# Substitutions in a helical minibinder against a DUF7344 protein

The target is a DUF7344 domain-containing protein from the archaeal order Halobacteriales, and the sequence used may be just one domain of it. Its site is mostly helical, with nonpolar side chains set among charged ones and several loops alongside.

Target sequence: MGDTANDGGQLLVDLLEFLDAVASETLLSTSDSVFKLLGDEQRRHLVLYLTEQDTVTPLSRVALEITSRCNDTPYTDITPAEQERTRFRLEQEHLPRLADYDILSWSYGDDMVEPIPKTPFGGKENEA

Starting binder, a three-helix design of 79 residues: SEILYSLLKLAKAILKQAEKYLKGANPELEKIIKDAILLAERAMKIGTERAQRQVLGFLLEVAKEAKKEVKKEMKKRAQ

The predicted pose of the binder on its target:
């Protein structure tokens, strides 16, 4: 008695179980696809990066940034081929999926990516 | 909604404790937990209900993996 490390571990397990119980009920209708959407490392970092931006960003620049973050690689060590593979995935998979889930607005063929809105009570999805 | 915001906040707090408990134990999972914590912070600010639901679902999957790893670490420390 006196060491709380064991109690800390069991308490943490109990908290994780409580979270699962409470949140699972809230998520009943859409849980099948959720892991796919944000389970992809590039897509997670894309969302994080776009919340950091204040202005539109060229798609080639987004590709460079995502490649750098996911591979822990400085920009100077990223080959054009690596950047282009990321750009292809952004255009064909990541951006369309995030747009389908209303996380951002983007249309296929657009060379610019808008930042994700930082509004405290809701995103703006209006026309410009 | 208020419910989604509260659950994101709760999930973030619990995953932060899991991150501390698991430090050094599983580097791949620690990276995923760190990503999840950051996503939770952004989802609370993004505000769209659909985005919040998607992020919360991901946090639950990470929490399930974290629970498994916490149990492993507890056994290891009990040796």
């Amino acid at each position: 008695m006196g060491d709380t490390a064991n109690d800390g571990g069991q308490l943490l397990v109990d908290l994780l179980e409580f979270l699962d119980a409470v949140a699972s009920e809230t998520l009943l209708s859409t849980s099948d696809s959720v892991f796919k959407l944000l389970g992809d490392e590039q897509r997670r970092h894309l969302v994080l990066y776009l919340t950091e931006q204040d202005t539109v960003t060229p798609l080639s620049r987004v590709a460079l940034e995502i490649t750098s973050r996911c591979n822990d690689t400085p920009y100077t060590d990223i080959t054009p081929a690596e950047q282009e593979r990321t750009r292809f995935r952004l255009e064909q998979e990541h951006l369309p999926r995030l747009a389908d889930y209303d996380i951002l607005s983007w249309s296929y063929g657009d060379d610019m990516v808008e930042p994700i809105p930082k509004t405290p009570f809701g995103g703006k999805e209006n026309e410009a | 909604s208020e419910i989604l915001y509260s659950l994101l906040k709760l999930a973030k707090a619990i995953l932060k404790q899991a991150e501390k408990y698991l430090k050094g134990a599983n580097p791949e999972l620690e990276k995923i937990i760190k990503d999840a914590i950051l996503l939770a912070e952004r989802a609370m600010k993004i505000g769209t209900e659909r985005a919040q639901r998607q992020v919360l679902g991901f946090l639950l999957e990470v929490a399930k993996e974290a629970k498994k790893e916490v149990k492993k670490e507890m056994k290891k420390r009990a040796q």

All structures and binding effects described here were computed, not measured. Each mutant was compared with the parent, meaning the best design up to that point.

1. The first mutant had valine in place of Ala66, a residue of binder helix 3 that only grazed the target's Leu16. Computed binding was essentially unchanged, and the parent was kept. Valine rested more fully against Leu16, so there seemed to be room for a larger side chain but little reward for it.

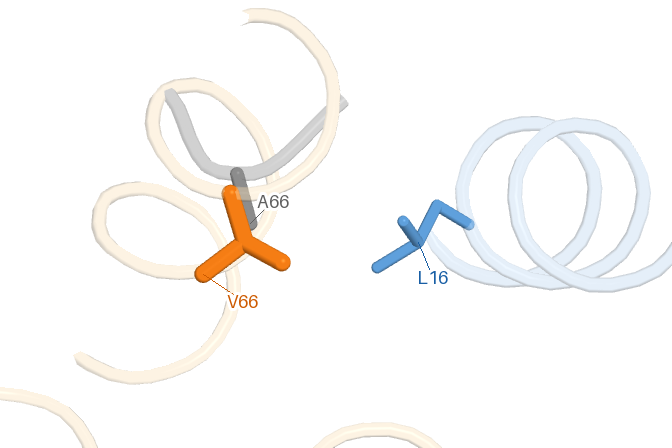
Valine in place of Ala66 near Leu16, with the old side chain gray, the new one orange and target residues blue, as in all close-ups. Each close-up shows one of several predicted models, with close polar atoms joined by dashes; the text counts only contacts that most of the models share.

2. Asparagine went in place of Arg42, in binder helix 2, where arginine had lain against the target's Thr51 and hydrogen-bonded to it. The mutant was a better predicted binder and became the parent. Asparagine lost the hydrogen bond but touched both Leu48 and Thr51 of the target. Backbone hydrogen bonds also appeared from binder Lys45 to target Thr119 and from binder Gly47 to target Pro117. The gain may have come from this closer fit to the target's loop rather than from asparagine's own contacts.

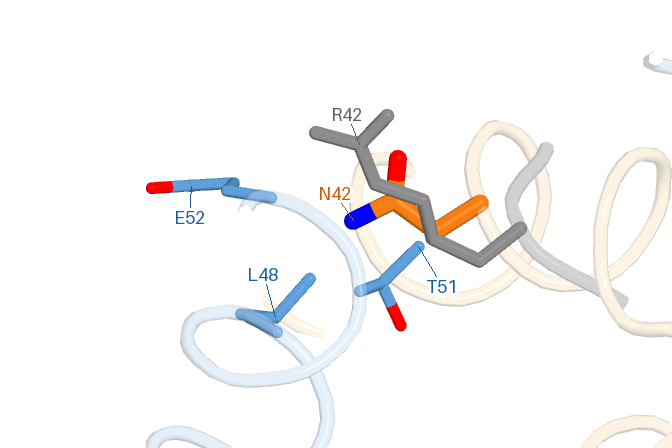
Asparagine in place of Arg42, with target Leu48, Thr51 and Glu52.

3. Lysine was tried in place of Arg50, in binder helix 3. The arginine had rested on the target's Tyr101 and formed a salt bridge with its Asp102. Computed binding went down, and arginine stayed. Lysine kept both interactions, so the local contacts did not explain the loss. Among several changes elsewhere, binder Leu38 and Asn42 lost contact with target Leu48, which may have mattered.

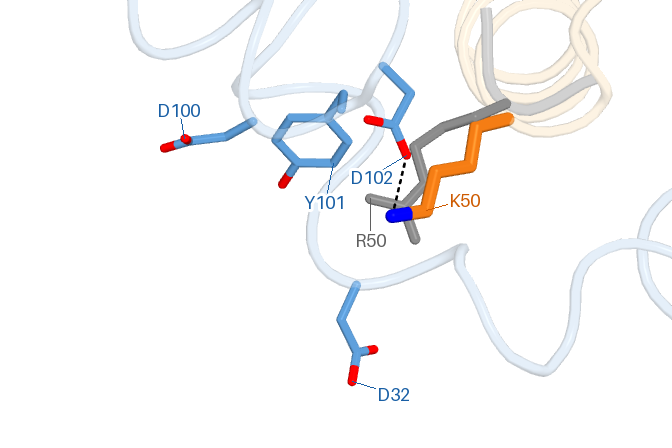
Lysine in place of Arg50, with target Asp100, Tyr101 and Asp102.

4. This mutant carried leucine in place of Phe58, whose ring extended from binder helix 3 to the target's Leu38 and Arg44. It was a far poorer predicted binder and was discarded. The complex could not be modelled reliably, leaving no new contacts to read. Leucine is also hydrophobic, but it probably could not replace the reach and flat face of the ring.

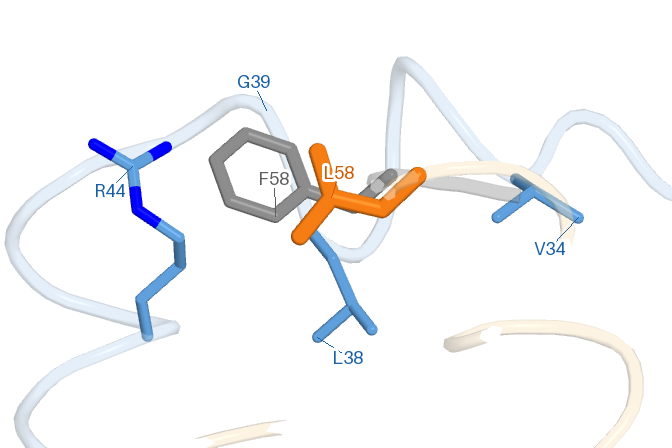
Leucine in place of Phe58, with target Val34, Leu38, Gly39 and Arg44.

5. In binder helix 1, phenylalanine went in place of Leu7, which had nestled against the target's Val22, Ala23 and Thr26. The substitution was computed to be strongly unfavorable and was dropped. The binder's position became uncertain. A rigid ring may have been too bulky for the space against this target helix.

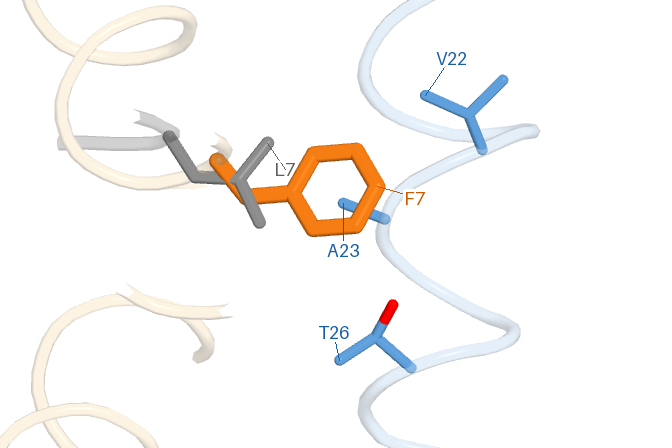
Phenylalanine in place of Leu7, with target Val22, Ala23 and Thr26.

6. Aspartate was put in place of Leu60, which reached from binder helix 3 to the target's Leu19, Asp20, Ala23 and Ser24. Computed binding hardly moved, so the parent stood. Aspartate still touched Asp20 and Ala23 and hydrogen-bonded to Ser24, but it gave up Leu19 and brought its negative charge close to that of Asp20. Gains and losses plausibly cancelled at this partly polar spot.

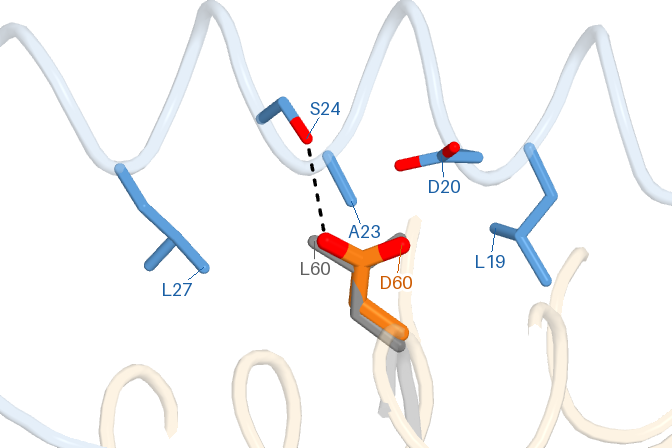
Aspartate in place of Leu60, with target Leu19, Asp20, Ala23, Ser24 and Leu27.

7. Glutamate in place of Arg50 reversed the charge of the binder residue that met the target's Tyr101 and Asp102. The result was a poorer predicted binder, which was not kept. Glutamate only brushed target Tyr101 and Ile103, and the salt bridge was gone, as were the binder's backbone hydrogen bonds to target Pro117 and Thr119. An acid is likely a poor neighbor for Asp102, although the earlier lysine mutant showed that positive charge alone did not guarantee good predicted binding.

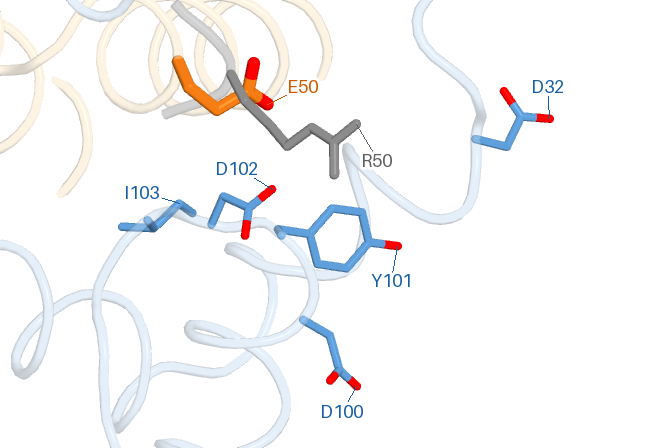
Glutamate in place of Arg50, with target Asp100, Tyr101, Asp102 and Ile103.

8. Isoleucine went in place of the binder's Leu38, a helix 2 residue in contact with the target's Leu48. Computed binding fell, and leucine was retained. No dependable arrangement of the complex emerged. The two side chains are isomers, but isoleucine branches next to the backbone, which may have spoiled the fit or suited the helix less well.

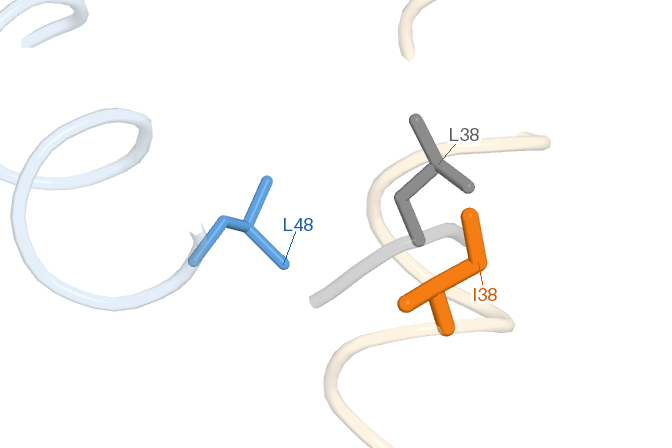
Isoleucine in place of binder Leu38, with target Leu48.

9. The next mutant had tryptophan in place of Gln17, in binder helix 1, where glutamine made only glancing contact with the target's Leu12 and Leu15. This was computed to be unfavorable, and the parent stayed. The model gave no trustworthy placement for the binder. Nearby leucines might seem to invite a large hydrophobic group, but there may have been no room for an indole ring.

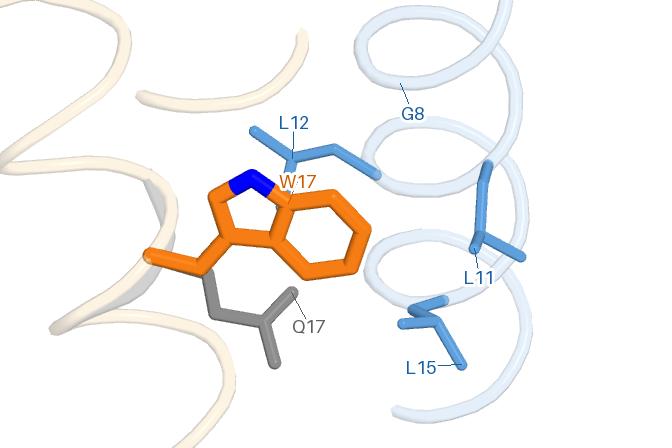
Tryptophan in place of Gln17, with target Gly8, Leu11, Leu12 and Leu15.

10. Two binder substitutions came together: glutamine in place of Ile14 and glutamine in place of Leu38. Ile14 had lain against the target's Leu15 and Leu16, and Leu38 against its Leu48. Computed binding went down sharply, and neither was kept. The docking was too uncertain to interpret. Burying polar amides against leucines is generally costly, but the loss could not be divided between the two positions.

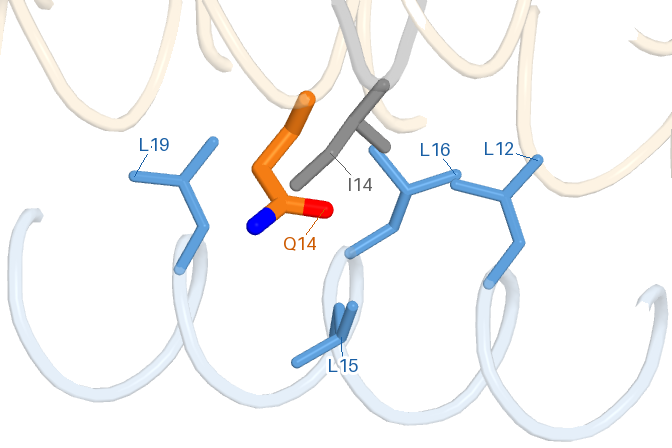
Glutamine in place of Ile14, with target Leu12, Leu15, Leu16 and Leu19.

11. Another pair put valine in place of Leu10 and glutamate in place of Ala63. Leu10, in binder helix 1, had touched the target's Phe18 and Leu19, while Ala63, in helix 3, had just reached its Leu16 and Leu19. The mutant was a poorer predicted binder and was set aside. Its binding mode was unresolved. Valine may have been too short, or glutamate may have been ill-suited to the leucines, and neither was tested alone.

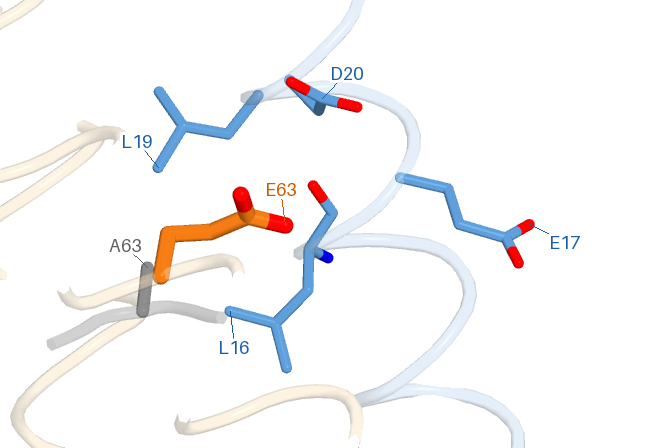
Glutamate in place of Ala63, with target Leu16, Glu17, Leu19 and Asp20.

12. This mutant combined tyrosine in place of Asp35 with valine in place of Ala51. Asp35, in binder helix 2, had formed a salt bridge with the target's Arg44 while sitting near the like charge of its Glu41. Ala51, in helix 3, had touched the target's Ile103. The pair was computed to be highly unfavorable and was rejected. No credible complex was obtained. Loss of the salt bridge, tyrosine's bulk or valine's branched shape could each have contributed.

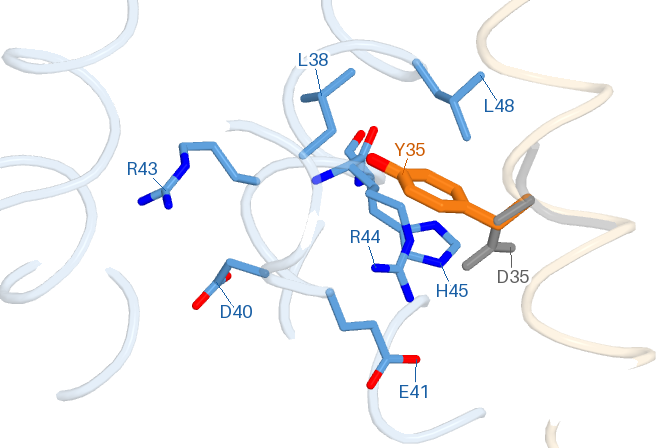
Tyrosine in place of Asp35, laid onto the parent's pose, with target Glu41, Arg43, Arg44 and His45.

13. Leucine was tried in place of Ala51, the binder's small contact with target Ile103. Computed binding went up greatly, and this mutant became the parent. Leucine met the same isoleucine, presumably filling nonpolar space that alanine had left empty. Its longer reach and helix-friendly shape also distinguish it from valine. Elsewhere, binder Asp35 gained a hydrogen bond to target His45 and moved clear of Glu41. Binder Ile46 touched target Lys118 and took over from Lys45 the backbone hydrogen bond to Thr119, while binder Asn42 lost contact with target Leu48.

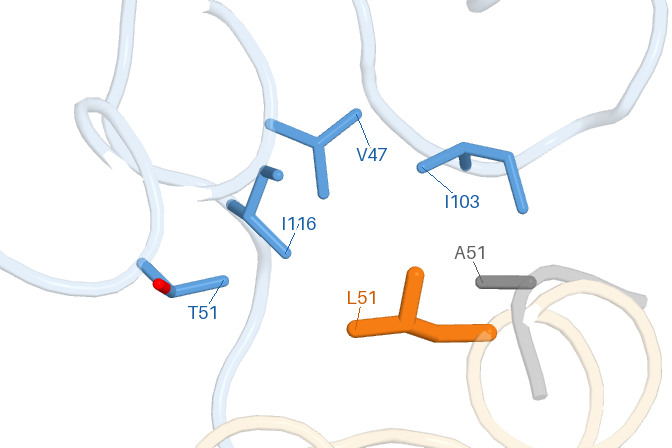
Leucine in place of Ala51, with target Val47, Thr51, Ile103 and Ile116.

14. Glutamine in place of Lys9 was paired with lysine in place of Arg50. Lys9, in binder helix 1, had no consistent contact with the target, and Arg50 in this parent hydrogen-bonded to the backbone of target Tyr101. Computed binding stayed about level, and the parent was kept. Glutamine likewise made no lasting contact. Lysine traded the hydrogen bond for contact and a salt bridge with target Asp102, apparently an even exchange.

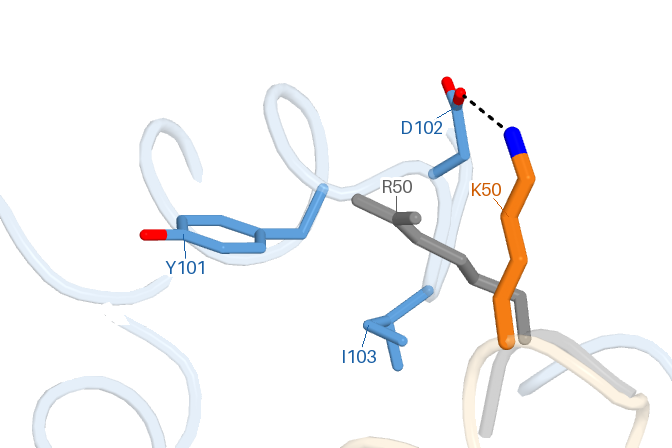
Lysine in place of Arg50 in the double mutant, with target Tyr101, Asp102 and Ile103.

15. Lysine in place of Arg50 was then tested alone, again altering the binder residue that bonded to the backbone of target Tyr101. The substitution was computed to be neutral and was not adopted. Lysine paired with target Asp102 as before, which suggested that the Lys9 substitution had mattered little. The same lysine had lowered computed binding in mutant 3, before Leu51 was present, so its effect appeared to depend on the parent.

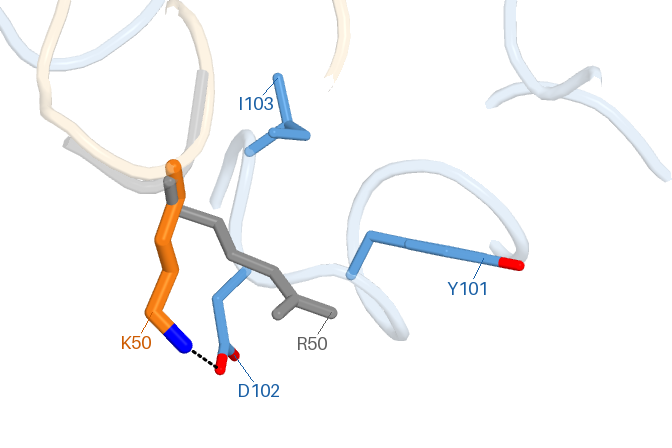
Lysine alone in place of Arg50, with target Tyr101, Asp102 and Ile103.

16. Alanine went in place of Gln54, which had leaned from binder helix 3 on the target's Leu37 and Tyr101. This gave a better predicted binder and a new parent. Alanine only skimmed the target's Val34, Leu37, Leu38, Tyr101 and Ile103, while binder Arg53 regained a hydrogen bond to the backbone of target Thr26. Removing a polar amide from these largely nonpolar surroundings may have let the helix sit more comfortably.

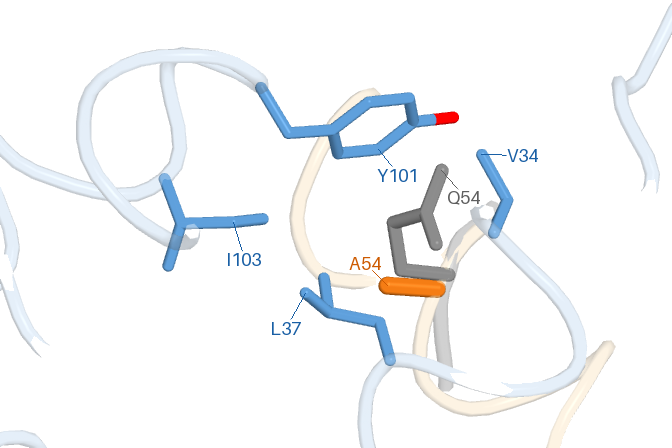
Alanine in place of Gln54, with target Val34, Leu37, Tyr101 and Ile103.

17. This mutant had arginine in place of Asn42 and lysine in place of Arg50. Binder Asn42 had touched and hydrogen-bonded to the target's Thr51. Arg50 had contacted target Tyr101 and Asp102, with a backbone hydrogen bond to the former and a salt bridge to the latter. Computed binding rose, and both substitutions were kept. Arg42 lay along target Leu48 and Thr51, hydrogen-bonded to Thr51 and the Leu48 backbone, and formed a salt bridge with Glu52. Lys50 merely touched Asp102, and binder Leu38 regained target Leu48. Arginine's new contacts offer a plausible explanation, but neither substitution was isolated in this parent. Since removing Arg42 had helped earlier, its value probably depended on the surrounding residues.

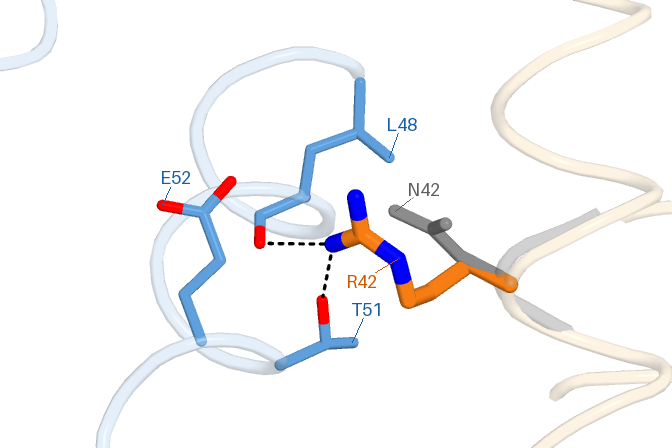
Arginine in place of Asn42, with target Leu48, Thr51 and Glu52.

Mutant 17 was the best design overall and a far better predicted binder than the start, with a confidently modelled interface. Position 42 had returned to arginine, leaving Lys50, Leu51 and Ala54 as the only differences.

Final sequence: SEILYSLLKLAKAILKQAEKYLKGANPELEKIIKDAILLAERAMKIGTEKLQRAVLGFLLEVAKEAKKEVKKEMKKRAQ

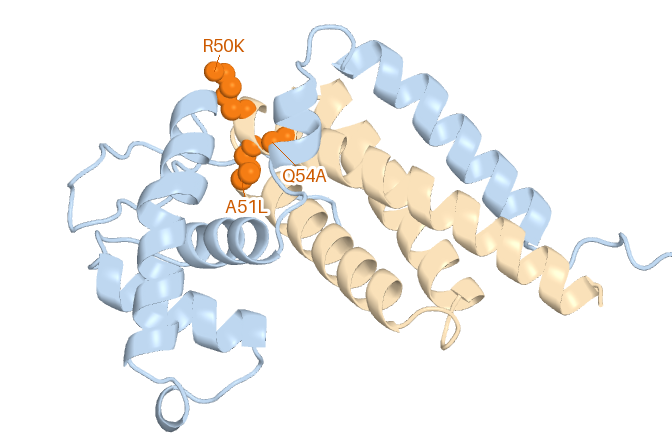
The final complex, with the target pale blue, the binder pale orange and the side chains that differ from the start as orange spheres.

For this target, the predictions favor well-fitted hydrophobic side chains along the interface. These include binder Leu7 against target Val22, Ala23 and Thr26, binder Phe58 against target Leu38 and Arg44, and binder Leu38 against target Leu48. Binder Leu10 and Ile14 cover the target's nonpolar stretch from Leu15 to Leu19, though they were varied only in double mutants. The clearest predicted gain came from leucine at binder position 51, facing target Ile103, and the small alanine was preferred to glutamine at 54.

Around these contacts, the predictions favor keeping binder Asp35 paired with target Arg44 and a basic residue at binder position 50 near target Asp102. The choices of arginine or lysine at 50, and arginine or asparagine at 42, depended on context. Binder positions 9, 60 and 66 tolerated the substitutions tried.

The predictions argue against bulky rings at binder positions 7 and 17, leucine at 58, isoleucine at 38 and glutamate at 50. Less certainly, they also discourage polar side chains facing the target's leucine-rich patches.